# Tuning a minibinder against a phage related protein

The target is a phage related protein from Hyphomicrobiales.

Target sequence: MLKIAHLLKIIDAYRIATGLTDSSVSTYVFNSGKRICNLRKGRGIEVKTFNHAFYWFSDHWPEGVQWPSDIPRPSLKEESVPLSTKALKQQHQQPGRVYGTDSRTN

Starting binder: MNRKLRRLGRKLLGMIQYNPDGEVDFDEEDLDNLLGDERRFIKRNPKYRDVTDADIDEFLREMRREIKRKIRFFRRLKAAQ

Predicted starting complex, target first:
Amino acid sequence: MLKIAHLLKIIDAYRIATGLTDSSVSTYVFNSGKRICNLRKGRGIEVKTFNHAFYWFSDHWPEGVQWPSDIPRPSLKEESVPLSTKALKQQHQQPGRVYGTDSRTN
Amino acid sequence: MNRKLRRLGRKLLGMIQYNPDGEVDFDEEDLDNLLGDERRFIKRNPKYRDVTDADIDEFLREMRREIKRKIRFFRRLKAAQ
């Protein structure tokens, strides 16, 4: 069962890899710049929004960065008609965004 | 505007997608943080070593306008739900 602590671990790994602030990650994932800060303060989150966040990170995970091994990584949703979902999955490295401190991603 | 920065801007805007299950809660401080992260990214990345500070300033001004427009649109979508 996934918990808020698991989500925070994913967030921390993503921020280490990208150098982004909590506010920026929060904006991309939740459309809310303070959601992550509030989660760290112990504020709750709707289950649907919580689940969305894991899919977001899985879909935007930086190339060459290991997903935390103790956290199940969700697969792309199959129920949406995949526009060659497999071709989109080949974009799990998001081209044109450099991740990591000094590394190139493309 | 610099071609590399124009491409970066399209990708940045593409990462900001409407989430119908959440609240749209985004203020000027959040915008400053987002644009600050992008400035740092550009200045530290060798791909952009030939980009001037003036180019970056112009880019960030445009991104500020575009992101604000996009967030206003999200608020209209949320209000229509």

Every structure and binding outcome here is a computed prediction, with no affinity measurement behind it.

## 1. V24T

The model finds V24T far less likely to bind than the starting design. The binder's loop valine only grazes target N31, and threonine makes no lasting contact. Next door, binder D25 loses its backbone hydrogen bonds to target N31 and G33, though it gains a bond to S32. Losing that backbone pairing may explain why so small a change costs so much.

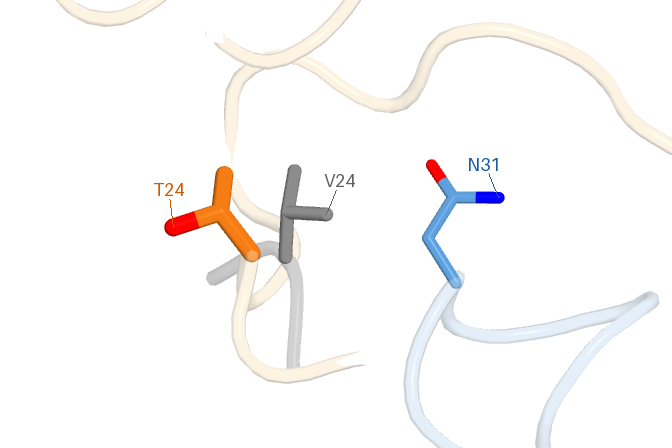
V24T near target N31, with the old side chain gray, the new one orange and target residues blue. Each close-up shows one of several predicted models, with close polar atoms joined by dashes; the description keeps to bonds found in a majority of the models.

## 2. D30E/L34Y

With D30E/L34Y, both in helix 2, binding is again far less likely by the model. Binder D30 hydrogen-bonds to target S23 and forms a salt bridge with K34, while binder L34 rests against target S24 and Y28. The variant cannot be placed reliably on the target. Either larger side chain might crowd the helix.

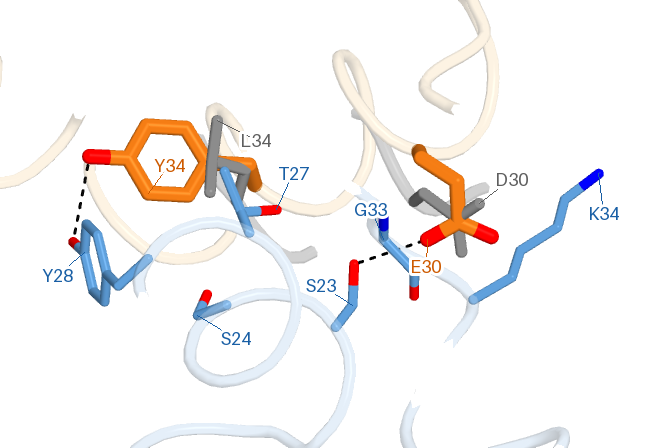
D30E/L34Y with target S23, S24, T27, Y28, G33 and K34.

## 3. D25E

D25E is more likely to bind, by the model, and becomes the incumbent. This loop position keeps its backbone bonds to target N31 and G33 and its contact with S32. The longer side chain also hydrogen-bonds to S32, suggesting a more comfortable fit against that target loop.

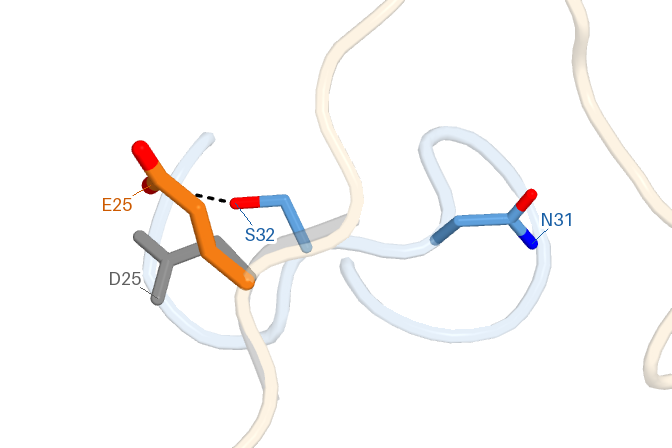
D25E beside target N31 and S32, with the old binder overlaid on the new pose.

## 4. L34F

L34F lowers the modelled likelihood of binding. Phenylalanine keeps leucine's contacts with target S24 and Y28 and adds T27, but the binder repositions. Binder M15 leaves target W56 and H60, I16 leaves Y28, and binder D21 approaches the like-charged target E46. The ring seems to gain local contact at the expense of hydrophobic packing elsewhere.

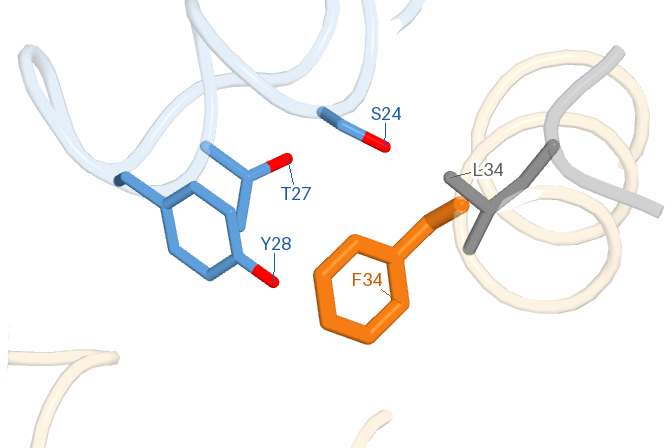
L34F against target S24, T27 and Y28.

## 5. E23P

The model rates E23P more likely to bind, so it joins E25 in the incumbent. Both loop residues merely brush target F30, N31 and S32, with proline also skimming R35. Contacts explain little here. Proline restricts the backbone and may hold the loop in a shape suited to pairing with the target.

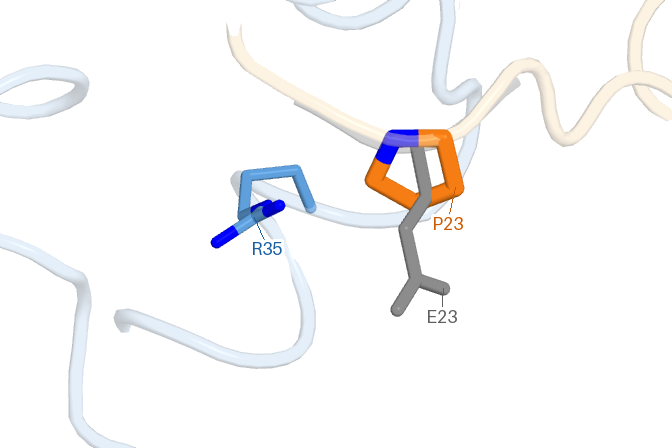
E23P near target R35.

## 6. P23S

P23S is less likely to bind than the incumbent, by the model. Serine stays at the fringe, near target F30, N31 and R35, but the binder settles differently. Despite some new contacts, binder L12 leaves target Y28 and binder N19 loses its backbone bond to N31. A more flexible loop could account for this.

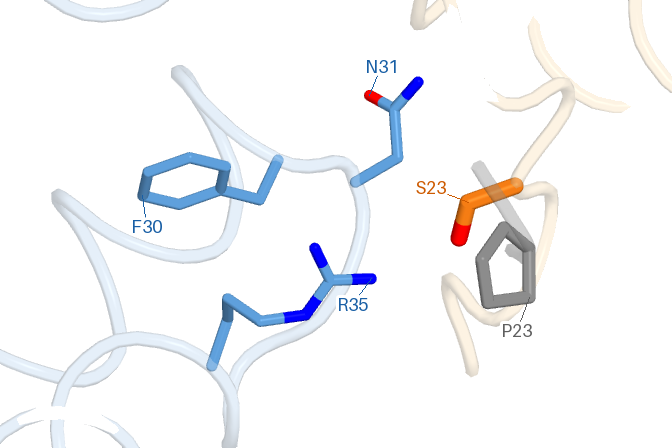
P23S near target F30, N31 and R35.

## 7. L12I/Y18L

Binding becomes less likely in the model with L12I/Y18L. In helix 1, isoleucine still meets target Y28, and loop position 18 still only grazes target N31. The binder moves, however, forming other hydrogen bonds while losing those from E25 to target G33 and from D30 to target S23. Neither change can be singled out as the cause.

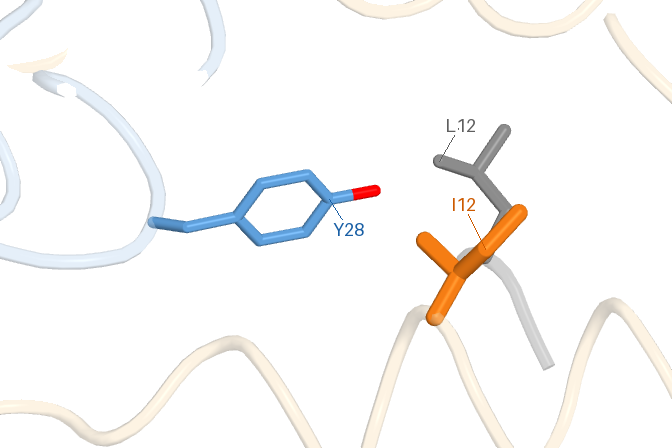
L12I against target Y28.

## 8. D21E

D21E leaves the modelled likelihood of binding about the same, and the incumbent stays. In the binder's loop, aspartate forms a salt bridge with target K48 and a backbone hydrogen bond to T49. Glutamate only brushes these residues, so those interactions apparently contribute little.

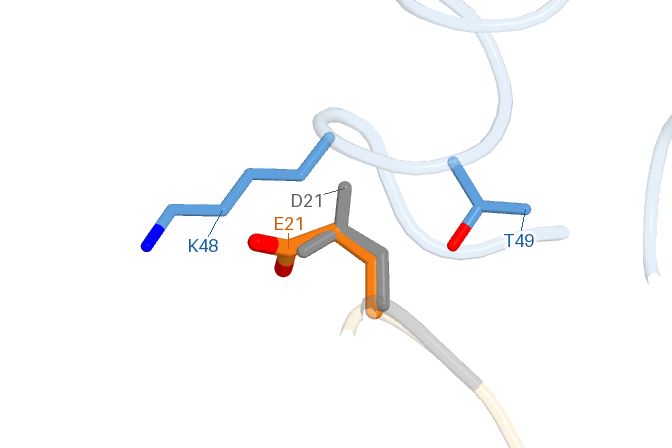
D21E beside target K48 and T49.

## 9. P23A

By the model, P23A is less likely to bind. Alanine keeps the faint contacts with target F30, N31 and S32, losing only the one with R35. Proline has now outperformed glutamate, serine and alanine, which fits a role in shaping the backbone.

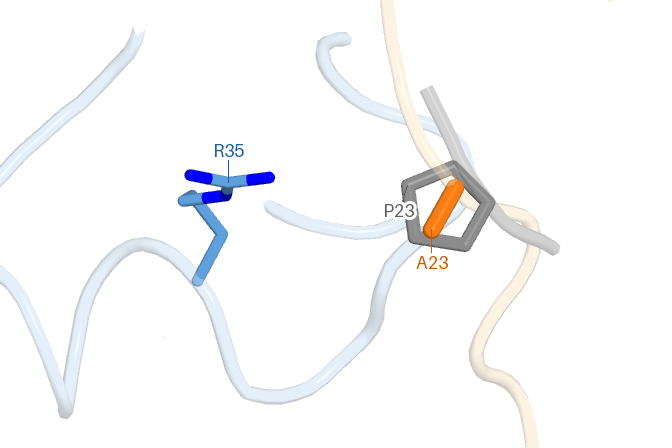
P23A near target R35.

## 10. M15W

M15W, in helix 1, makes binding less likely in the model. Tryptophan retains methionine's contacts with target Y28, W56 and H60 and adds a hydrogen bond to Q94, but the binder changes its seating. The contacts do not explain the decline, though flexible methionine may fit this aromatic patch more easily than a bulky, rigid ring system.

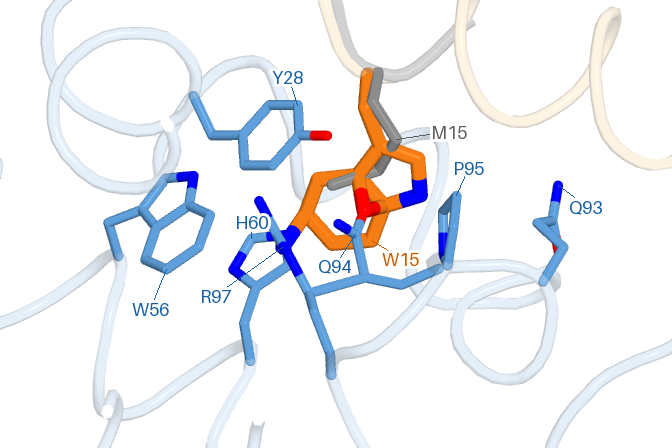
M15W with target Y28, W56, H60, Q94 and nearby residues, the old binder overlaid on the new pose.

## 11. E29R

The model judges E29R less likely to bind. Glutamate in helix 2 forms a salt bridge with target K34, whereas arginine finds no stable partner. Binder L34 also loses touch with target S24. Putting a positive charge near the target's lysine plausibly turns attraction into repulsion.

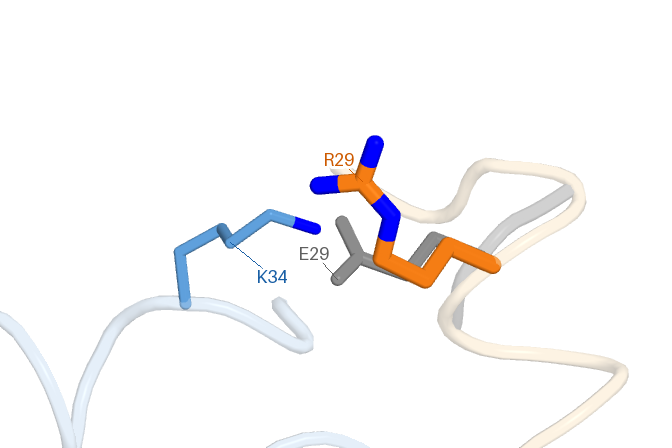
E29R near target K34.

## 12. D21Y/I71F

D21Y/I71F is more likely to bind, by the model, and both changes enter the incumbent. Y21 gives up the salt bridge to lie against target K48, T49 and H52. In helix 3, where isoleucine had no lasting contact, F71 reaches target T27 and N31. Binder D30 loses its bond to target S23. The added surface coverage probably outweighs these losses, but neither ring can be credited alone.

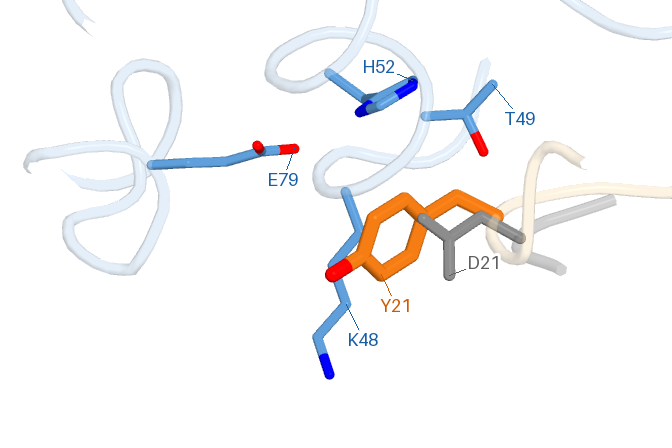
D21Y with target K48, T49, H52 and E79.

## 13. D27Y/D30S

For D27Y/D30S, the model puts binding about level with the incumbent, which is kept. Both aspartates formed salt bridges with target K34. Now Y27 in the loop leans on that lysine, and S30 only skims target S23, T27 and G33. Binder E29 loses its bridge too, and E25 its bond to target G33. New contacts from binder V24 and L34 may compensate. The bridges thus appear replaceable, suggesting that E29R suffered partly from its positive charge.

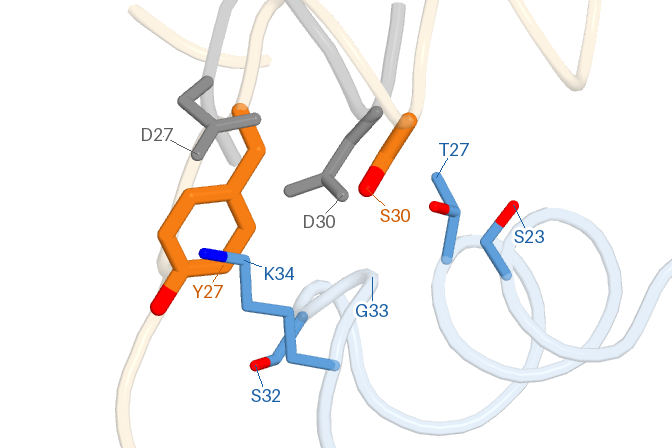
D27Y/D30S with target S23, T27, S32, G33 and K34.

## 14. E38W

E38W is about as likely to bind as the incumbent, by the model, and is not adopted. The helix 2 glutamate hardly reaches target Y28, while tryptophan hydrogen-bonds to it. Binder L12 loses contact with the same tyrosine, so gain and loss may cancel.

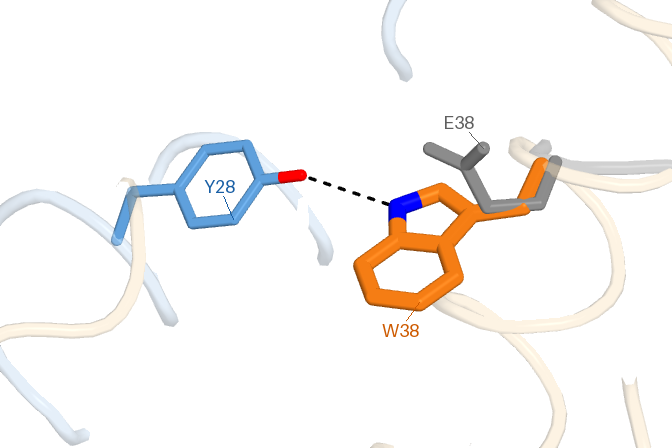
E38W beside target Y28.

## 15. E25Y

The modelled chance of binding hardly moves with E25Y, so glutamate stays. Tyrosine preserves the backbone pairing with target N31 and G33, bonds to S32 through its backbone instead of its side chain, and rests against S32 and K34. Neither glutamate's charge nor its side-chain bond seems essential.

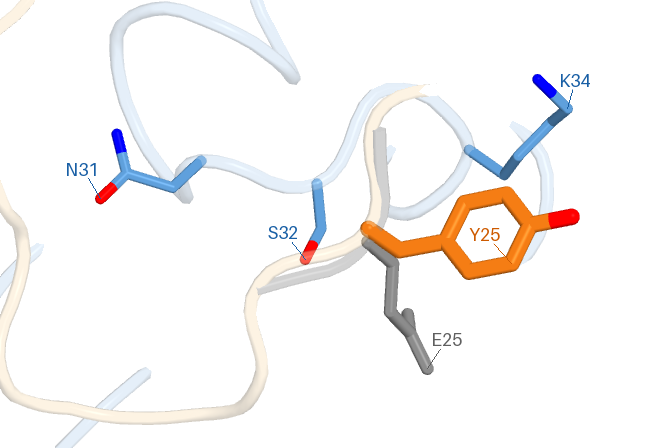
E25Y with target N31, S32 and K34.

## 16. I16F/L34M

I16F/L34M is far less likely to bind, by the model. Both positions still contact target Y28, and M34 keeps S24 and adds T27. Despite new hydrogen bonds elsewhere, binder L12 loses Y28 and binder N19 loses its bond to the backbone of target V29. Crowding around Y28 is a possible cause, though the two changes cannot be separated.

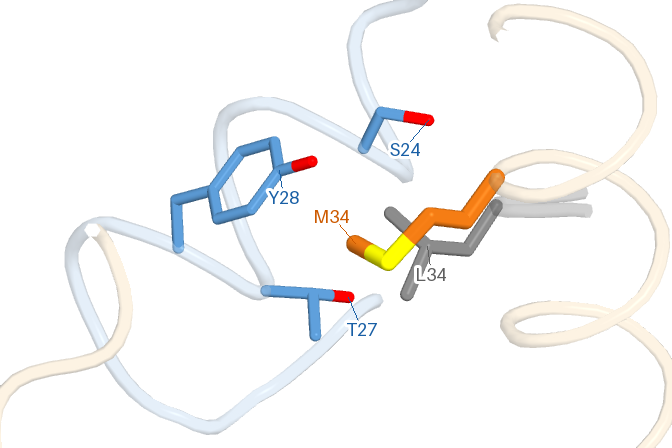
L34M against target S24, T27 and Y28.

## 17. G22A

With G22A, the model finds binding about equally likely, and the incumbent stands. The loop glycine grazes target T49, whereas alanine's methyl group meets target F30. Binder Y21 loses T49 and nearby hydrogen bonds rearrange, apparently an even trade.

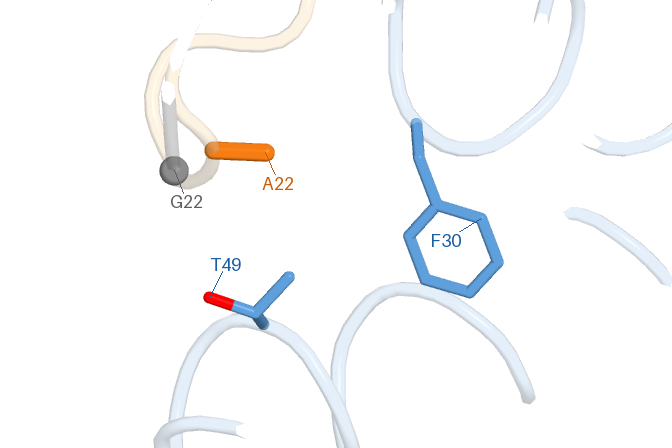
G22A with target F30 and T49.

## 18. E25T

E25T is neither more nor less likely to bind, by the model, and is not carried forward. Like glutamate, threonine pairs with the backbone of target N31 and G33 and hydrogen-bonds to S32. Quite different side chains perform alike here, pointing to the backbone pairing as the shared requirement, though that does not explain why aspartate trailed.

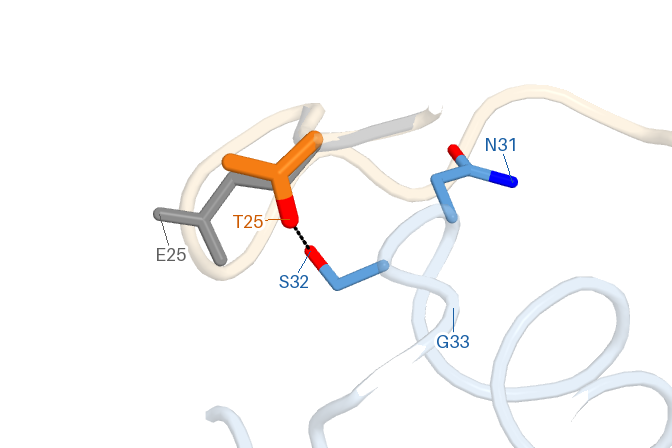
E25T with target N31, S32 and G33.

## What the target wants

The best design is variant 12, carrying D21Y/E23P/D25E/I71F. By the model, it is far more likely to bind than the start, and its interface is predicted with confidence.

Final binder: MNRKLRRLGRKLLGMIQYNPYGPVEFDEEDLDNLLGDERRFIKRNPKYRDVTDADIDEFLREMRREIKRKFRFFRRLKAAQ

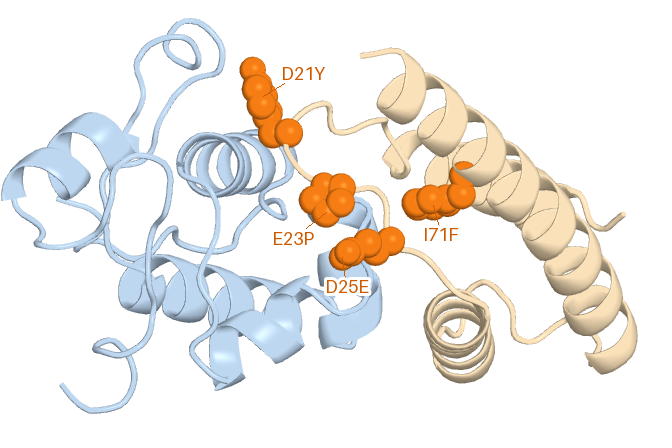
The final complex, with the target pale blue, the binder pale orange and side chains that differ from the start as orange spheres.

The predictions favor a binder loop that pairs its backbone with target N31 and G33. Proline at binder position 23 and valine at 24 seem to support this, while glutamate, tyrosine or threonine serves at 25. Binder Q17 and N19 also bond to target N31.

Around target Y28, they favor the aliphatic set of L12, M15, I16 and L34, with M15 extending to target W56 and H60. Aromatics are favored as a pair at binder 21, against target K48, T49 and H52, and at 71, against T27 and N31.

Binder D27, E29 and D30 complement target K34, although neutral residues at 27 and 30 are tolerated together. Polar N33 and D37, never varied, hydrogen-bond to target S23 and to T21 and S24, respectively.

The predictions argue against arginine at binder 29, threonine at 24, replacing P23, and larger rings at 15 or 34. Every variant that replaced L34 fared worse, even when the new side chain touched more of the target.